# Substitutions in a minibinder against an IrrE N-terminal-like domain

The starting design was a 72-residue minibinder modelled against an IrrE N-terminal-like domain-containing protein.

Target sequence: MLSHNDIRIGFKKLGRKKVLGLAYKEENRIEIDSSLKGKDFINVTIHELLHILHPYLLEEEIDNSANVITHFLDKYGVIKTEENSNKIV

Starting design: MIKKFSDFTDEHLEDLYEMVEEAMKKYPKLSEELEKEGASFKARVEKKLKINPEVIEVAFDLFEENGIELNN

Modelled complex:
């Protein structure tokens, strides 16, 4: 019996496959491109989680939610927005 | 500082609700297509208001379980 928190995450270089993330619904697992950082990491991770949690959603619905969530988390300081000098003193 | 889903205030979540509604309006093609499938715009917004905080909470739990730091 799977709980909502039984999802596994892995990291792999996916650039040759021209995708940034993958959802393996039958394995309850997602795979995220190891190069992703900040907002891109969050956006792709949420996108793949939505495929696991709500497989009935259209791709456009998932993209819409992932974009909104990413902006929300960035707005309230949850995400490292950039690795280099996004805040200049 | 937001470190867990429960750290979000009601005002944060109301802002998320507004952002959901605005994002749905910006994709009228998506809204039209979903309404033709028998779901009203209001019902779809209500569904996203439930789904979006749910997946945020799942993401926080996943990051904690795997030692992933978002704002460190």

The binder's first helix lay against target H71, F72, K75 and Y76. Its second helix ran along a largely hydrophobic surface that included target I46, L49, L53 and I69, and its tail reached target F41 and V78. Below, target residues are marked as such, and all others belong to the binder.

All structures and binding verdicts came from computation, not measurement. Each variant was made from, and compared with, the best design so far, called the template.

## A to S at position 23, L to E at position 30, N to D at position 52

Scored together, these substitutions gave a predicted gain, and the variant became the template. S23, in the first helix, hydrogen-bonded to target N64, where alanine had used its backbone. Loop residue E30 gave up most of leucine's packing against target E60 and E61. D52 kept the hydrogen bond to target S65 and added packing against it. No single substitution could be credited.

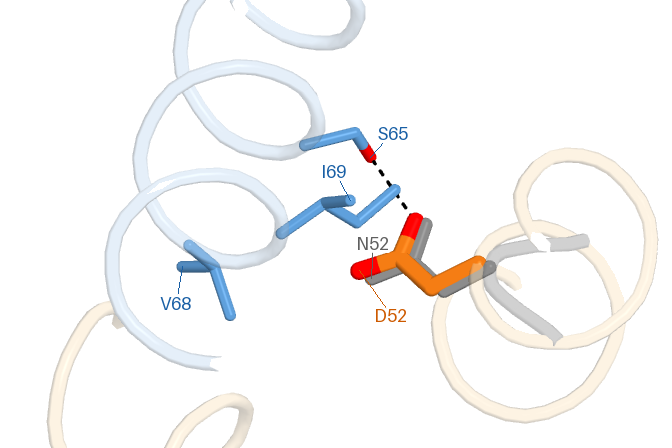
N to D at position 52 beside target S65, V68 and I69, with the old side chain gray, the new one orange and target residues blue. Only one of the repeated predictions is pictured each time, with dashes for its possible hydrogen bonds; the description keeps to bonds found in a majority of the models.

## E to M at position 33, E to A at position 57, E to N at position 69

Predicted affinity was retained, and the template stayed. M33 replaced a like-charge encounter with target E60 by packing, while positions 57 and 69 made no lasting contact before or after. Any relief may have been offset by N71 leaving target G77 and V78.

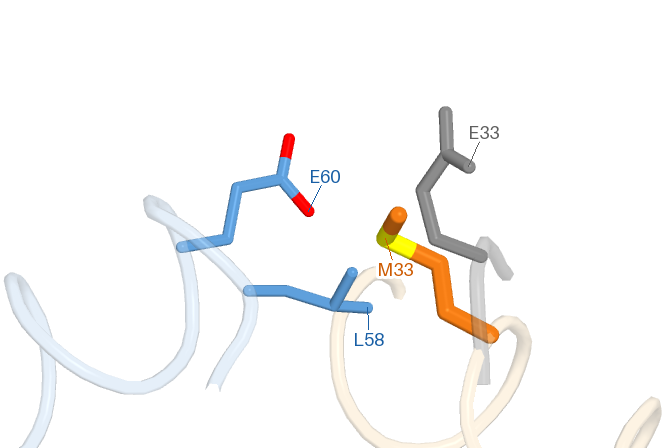
E to M at position 33, with target L58 and E60.

## I to L at position 51, E to K at position 54, E to V at position 57

This variant was predicted to be strongly destabilizing for binding and was dropped. In the second helix, I51 had packed against target H54 and L57, and E54 had hydrogen-bonded to that histidine. Neither replacement held a contact, and V57 made none. Side-chain branching and a hydrogen-bond acceptor may both have mattered here.

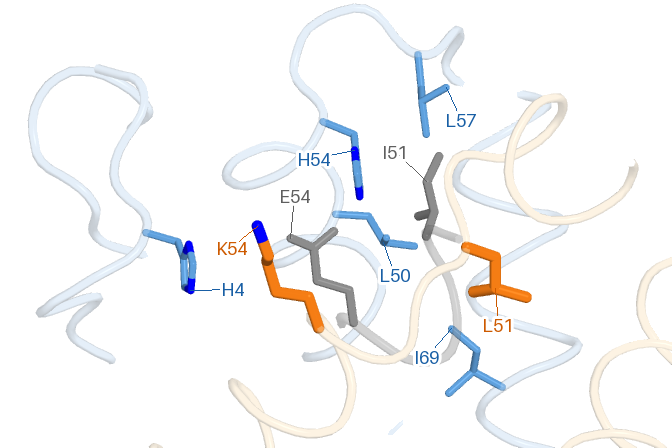
I to L at position 51 and E to K at position 54, near target H54 and L57.

## V to A at position 20, D to Y at position 61, N to L at position 71

The verdict was a large predicted loss. L71 traded asparagine's hydrogen bond to the backbone of target G77 for a backbone pairing with target V78. A20, like valine, only grazed target V68, and Y61 brushed target N5. Elsewhere, K47 lost its salt bridge to target E61, and K48 its hydrogen bonds to target N64 and S65.

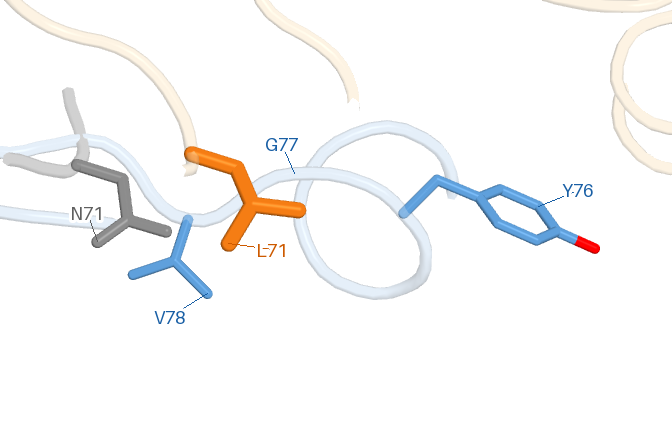
N to L at position 71 near target Y76, G77 and V78, with the old binder laid onto the new pose.

## I to R at position 51, A to F at position 59, L to F at position 62

Predicted affinity diminished sharply. R51 lost the packing against target H54 and L57. F59 reached target I46, L49, L50 and I69, far more than alanine had, and F62 lay against target H4, I7, I9 and L49. The pose shifted, however, suggesting that the rings needed more room than the surface offered.

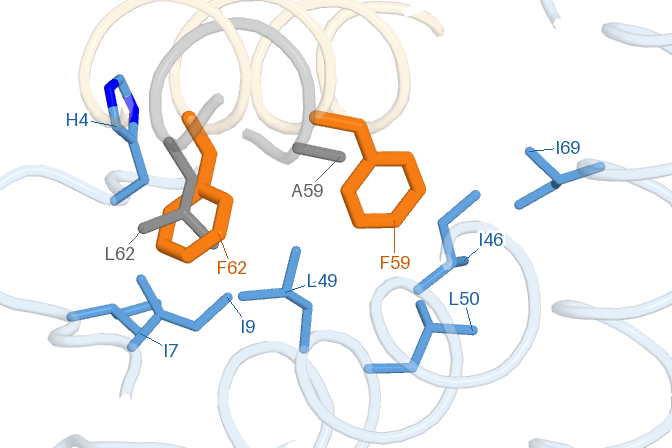
L to F at position 62 and A to F at position 59, among target I7, I9, I46, L49 and I69.

## D to V at position 15, L to V at position 16, I to V at position 56

These substitutions were heavily destabilizing in the prediction, leaving no reliable pose. D15 had formed a salt bridge with target K75 and a hydrogen bond with target Y76, neither possible for a valine side chain. L16 and I56 had both packed on target F72, which shorter residues might struggle to reach.

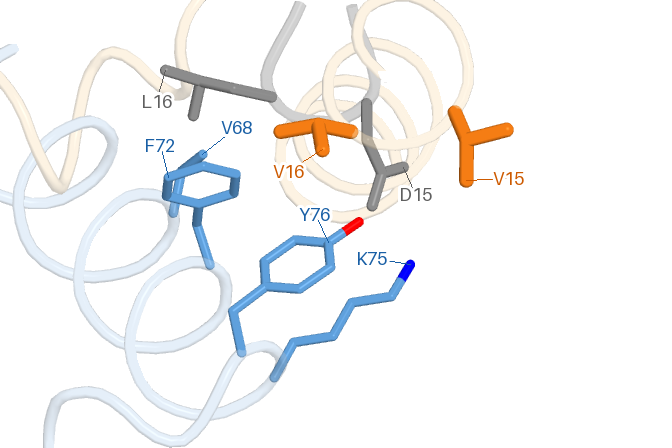
D to V at position 15 and L to V at position 16, laid onto the template's pose near target F72, K75 and Y76.

## K to S at position 48, V to W at position 58, E to Y at position 69

Scoring predicted a large loss. S48 no longer hydrogen-bonded to target N64 and S65. W58 kept valine's contacts with target H4, L49 and L53 and spread along the target's N-terminus, but the pose moved, possibly to accommodate its bulk. Y69 only skimmed target K80.

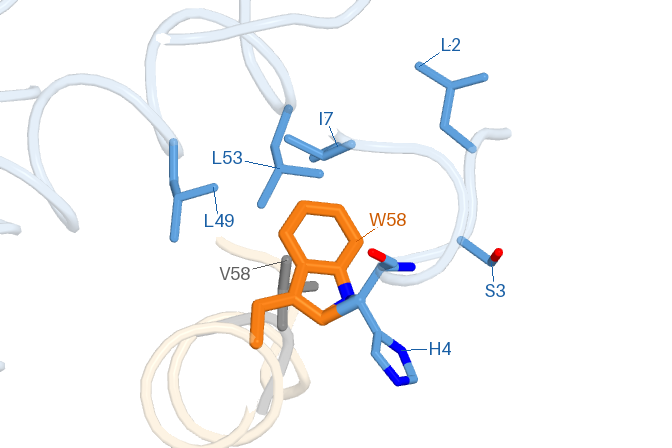
V to W at position 58, with target L2, H4, I7, L49 and L53.

## V to T at position 20, E to P at position 37, L to Y at position 70

Predicted affinity fell below the template's. Y70, in the tail, stayed on target V78 but lost leucine's packing against target F41 and I42, suggesting that this hydrophobic spot suited a smaller, aliphatic residue. Positions 20 and 37 had little contact before or after.

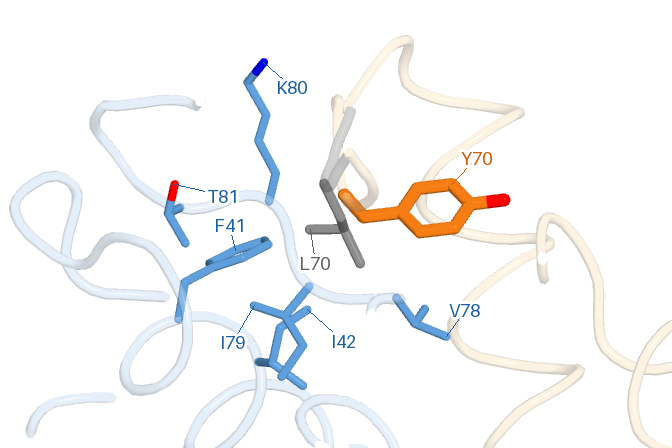
L to Y at position 70, with target F41, I42, V78 and K80.

## H to Q at position 12, M to S at position 24, N to K at position 71

The variant was predicted to destabilize binding greatly. Q12 added target F72 to its contact with target Y76, and S24 lost a marginal touch on target N64. K71 lay along target G77, I79 and K80 but lacked asparagine's hydrogen bond to the glycine. I2 also left target V78, and F8 left target L73. These changes did not clearly explain so large a drop.

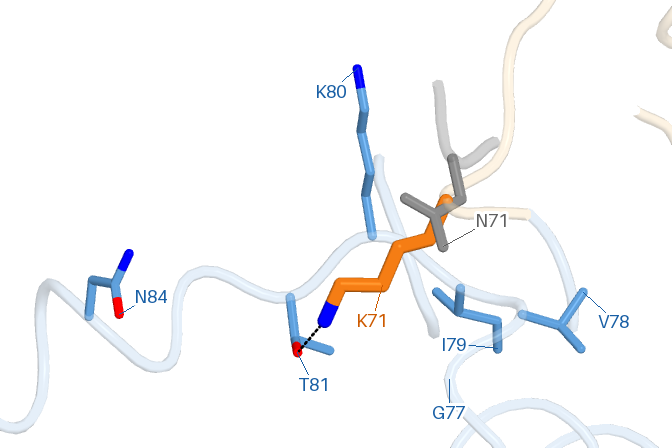
N to K at position 71, with target G77, V78, I79 and K80.

## L to Y at position 16, S to Y at position 23, E to F at position 37

The computed verdict was a loss. Y16 added target I69 to its packing on target F72, Y23 extended from target N64 to target N67 and V68, and F37 made no steady contact. Meanwhile D15, K47 and K48 shed contacts, so the rings may have disturbed the fit nearby.

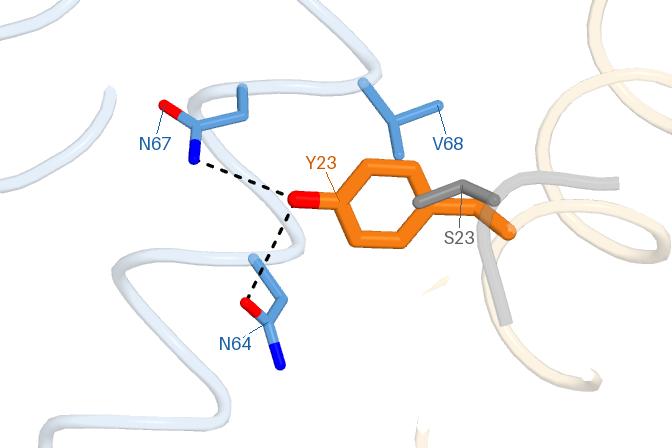
S to Y at position 23, with target N64, N67 and V68.

## M to Q at position 19, V to M at position 58, L to W at position 70

Predicted affinity collapsed, and the binder could not be placed with confidence. M19 had rested on target H71 and F72, V58 on target H4, L49 and L53, and L70 on target F41, I42 and V78. Added polarity at the first site or added size at the others could have been responsible.

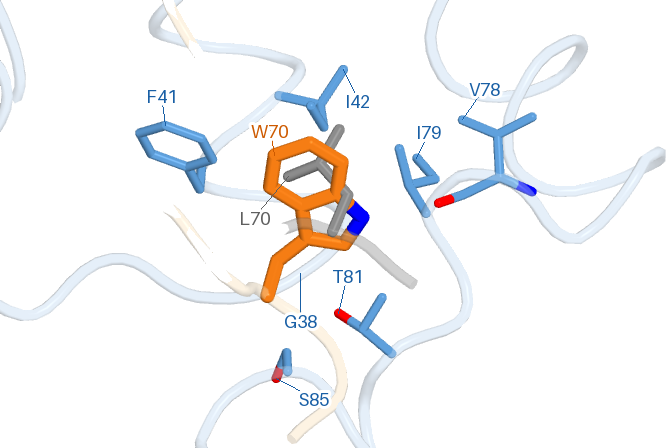
L to W at position 70, laid onto the template's pose near target F41, I42 and V78.

## I to N at position 56, E to P at position 57, E to D at position 65

This set was predicted to be severely destabilizing and yielded no dependable pose. Asparagine put a polar group where I56 had packed on target I69 and F72. E57 and E65 had made no steady contact, but a mid-helix proline could have distorted the binder itself.

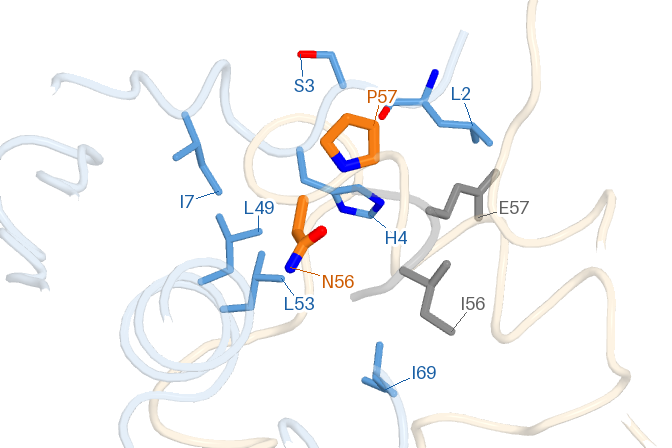
I to N at position 56 and E to P at position 57, laid onto the template's pose near target L49, L53 and I69.

## K to H at position 29, E to K at position 35, P to L at position 53

This variant scored a predicted gain and became the template. H29 only brushed target L58, E60 and E61, and neither K35 nor L53 held a contact. The differences lay elsewhere: H12 packed on target F72, Y27 on target N64, and the S31 backbone hydrogen-bonded to target E61. The S23 hydrogen bond and K47 salt bridge disappeared. The benefit was probably indirect, perhaps through a reshaped loop or a more regular second helix.

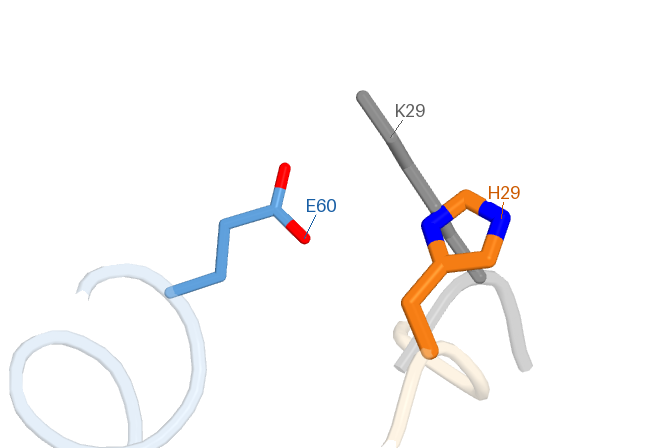
K to H at position 29 near target E60, with the old binder laid onto the new pose.

## L to P at position 34, D to N at position 52, E to G at position 54

Predicted affinity diminished relative to the new template. P34 lost leucine's packing on target L57. N52 left target S65 and I69, making a backbone hydrogen bond to target H54 instead. G54 lost glutamate's bond to that histidine and may also have loosened the helix.

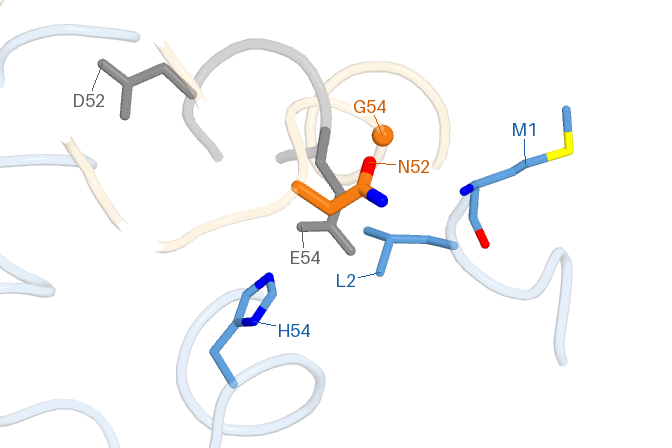
D to N at position 52 and E to G at position 54 near target L2 and H54, with the old binder laid onto the new pose.

## Y to L at position 17, L to P at position 34, D to N at position 52

The combination was predicted to be neutral for binding and was not adopted. Position 17 stayed off the interface and P34 again left target L57, but N52 kept aspartate's contacts with target S65 and I69. Since the preceding variant shared both P34 and N52, G54 was the likelier cause of that loss.

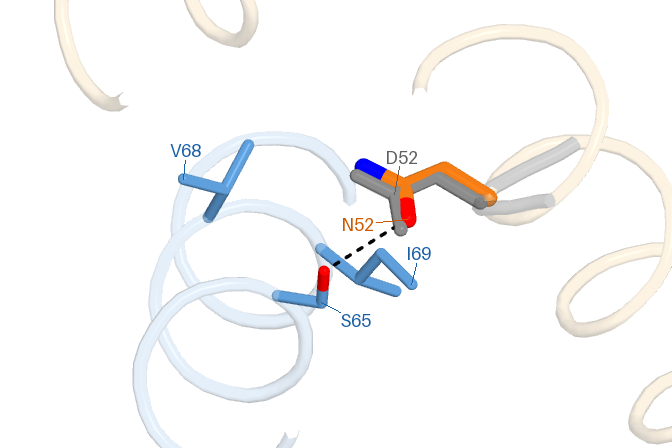
D to N at position 52, with target S65, V68 and I69.

## D to E at position 15, S to V at position 31, E to D at position 54

Scoring returned a large predicted loss. E15 preserved the salt bridge to target K75 and the hydrogen bond to target Y76. However, V31 lost serine's hydrogen bonds to target E61, and D54 lost the bond to target H54. Aspartate kept the charge but was probably too short.

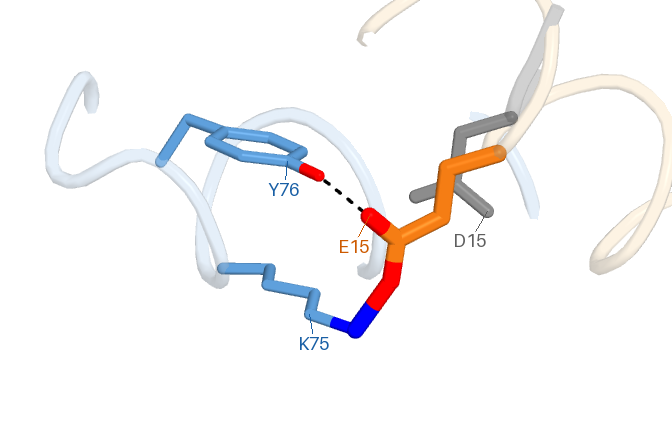
D to E at position 15, with target K75 and Y76.

## M to Q at position 19, E to N at position 54, V to Y at position 55

Predicted affinity declined. The polar Q19 merely grazed target H71, F72 and K75, where methionine had packed. N54 lost the hydrogen bond to target H54. Y55 supplied one instead, keeping valine's packing on target I46, L50 and L53 but losing target L49.

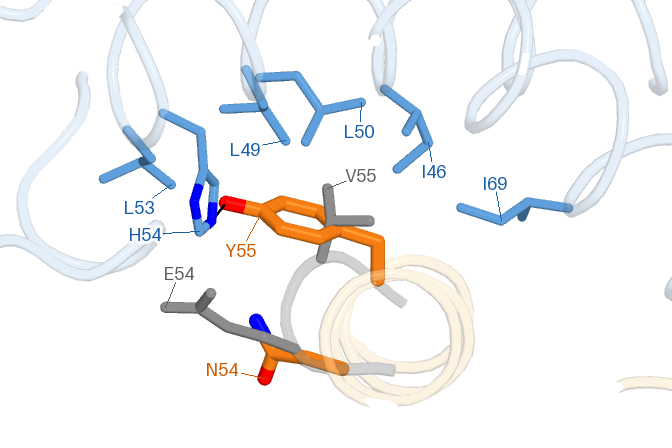
V to Y at position 55 and E to N at position 54, with target I46, L49, L50, L53 and H54.

## F to I at position 8, S to F at position 23, Y to L at position 27

The predicted effect on binding was neutral, so the template stayed. I8 lost phenylalanine's contact with target F72, although I2 picked one up. F23 packed on target N67, V68 and H71, where serine had made little contact, and L27 added target E60 and E61. Gains and losses may have cancelled.

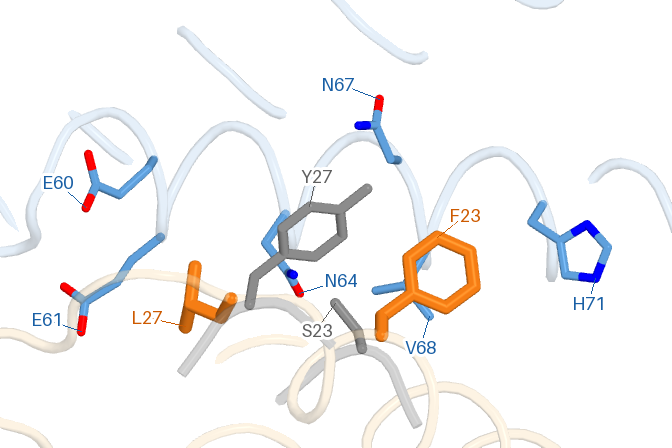
S to F at position 23 and Y to L at position 27, with target E60, E61, N64, N67, V68 and H71.

## Y to W at position 27, V to L at position 58, D to Q at position 61

The computed verdict was neutral, leaving the template unchanged. W27 kept target N64 and added target E60. L58 stayed on target L53, exchanging target L49 for target H4 and I7, while Q61 brushed target N5. A modestly larger aliphatic residue appeared to be tolerated at position 58.

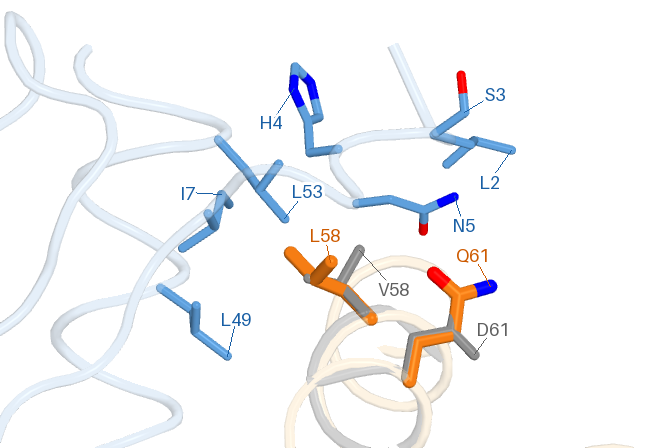
V to L at position 58 and D to Q at position 61, with target H4, N5, I7, L49 and L53.

## The resulting design and the target's preferences

The best design carried S23, H29, E30, K35, D52 and L53. It was predicted to bind far better than the start, with a confidently modelled interface.

Final design: MIKKFSDFTDEHLEDLYEMVEESMKKYPHESEELKKEGASFKARVEKKLKIDLEVIEVAFDLFEENGIELNN

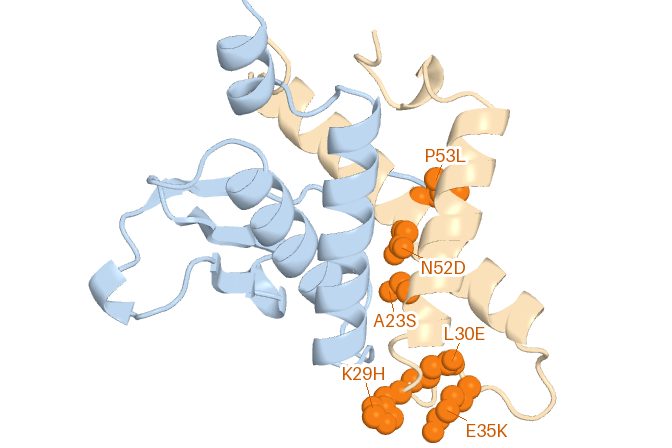
The whole final complex, with the target pale blue, the binder pale orange and side chains that differ from the start as orange spheres.

Because substitutions came in groups, preferences at single positions remained inferences. The predictions favored hydrophobic residues of fitting size: V55 and valine or leucine at position 58 on the surface around target L49 and L53, I51 on target H54 and L57, L16, M19 and I56 around target F72, and L70 on target F41, I42 and V78. F63 and I68 also covered target F41 but were never varied.

Among polar contacts, the predictions favored an acid at position 15 for target K75 and Y76, S31 for target E61, and K48 with aspartate or asparagine at position 52 for target S65. Every variant that replaced E54, the partner of target H54, fared worse, as did those that replaced N71.

The predictions disfavored aromatic bulk at positions 55, 58, 59, 62 and 70, polar residues at positions 19 and 56, and proline or glycine inside the second helix. Extra contacts alone did not bring better predicted binding, and the improving variants largely left the hydrophobic interface intact while changing its edges and the loop between the helices.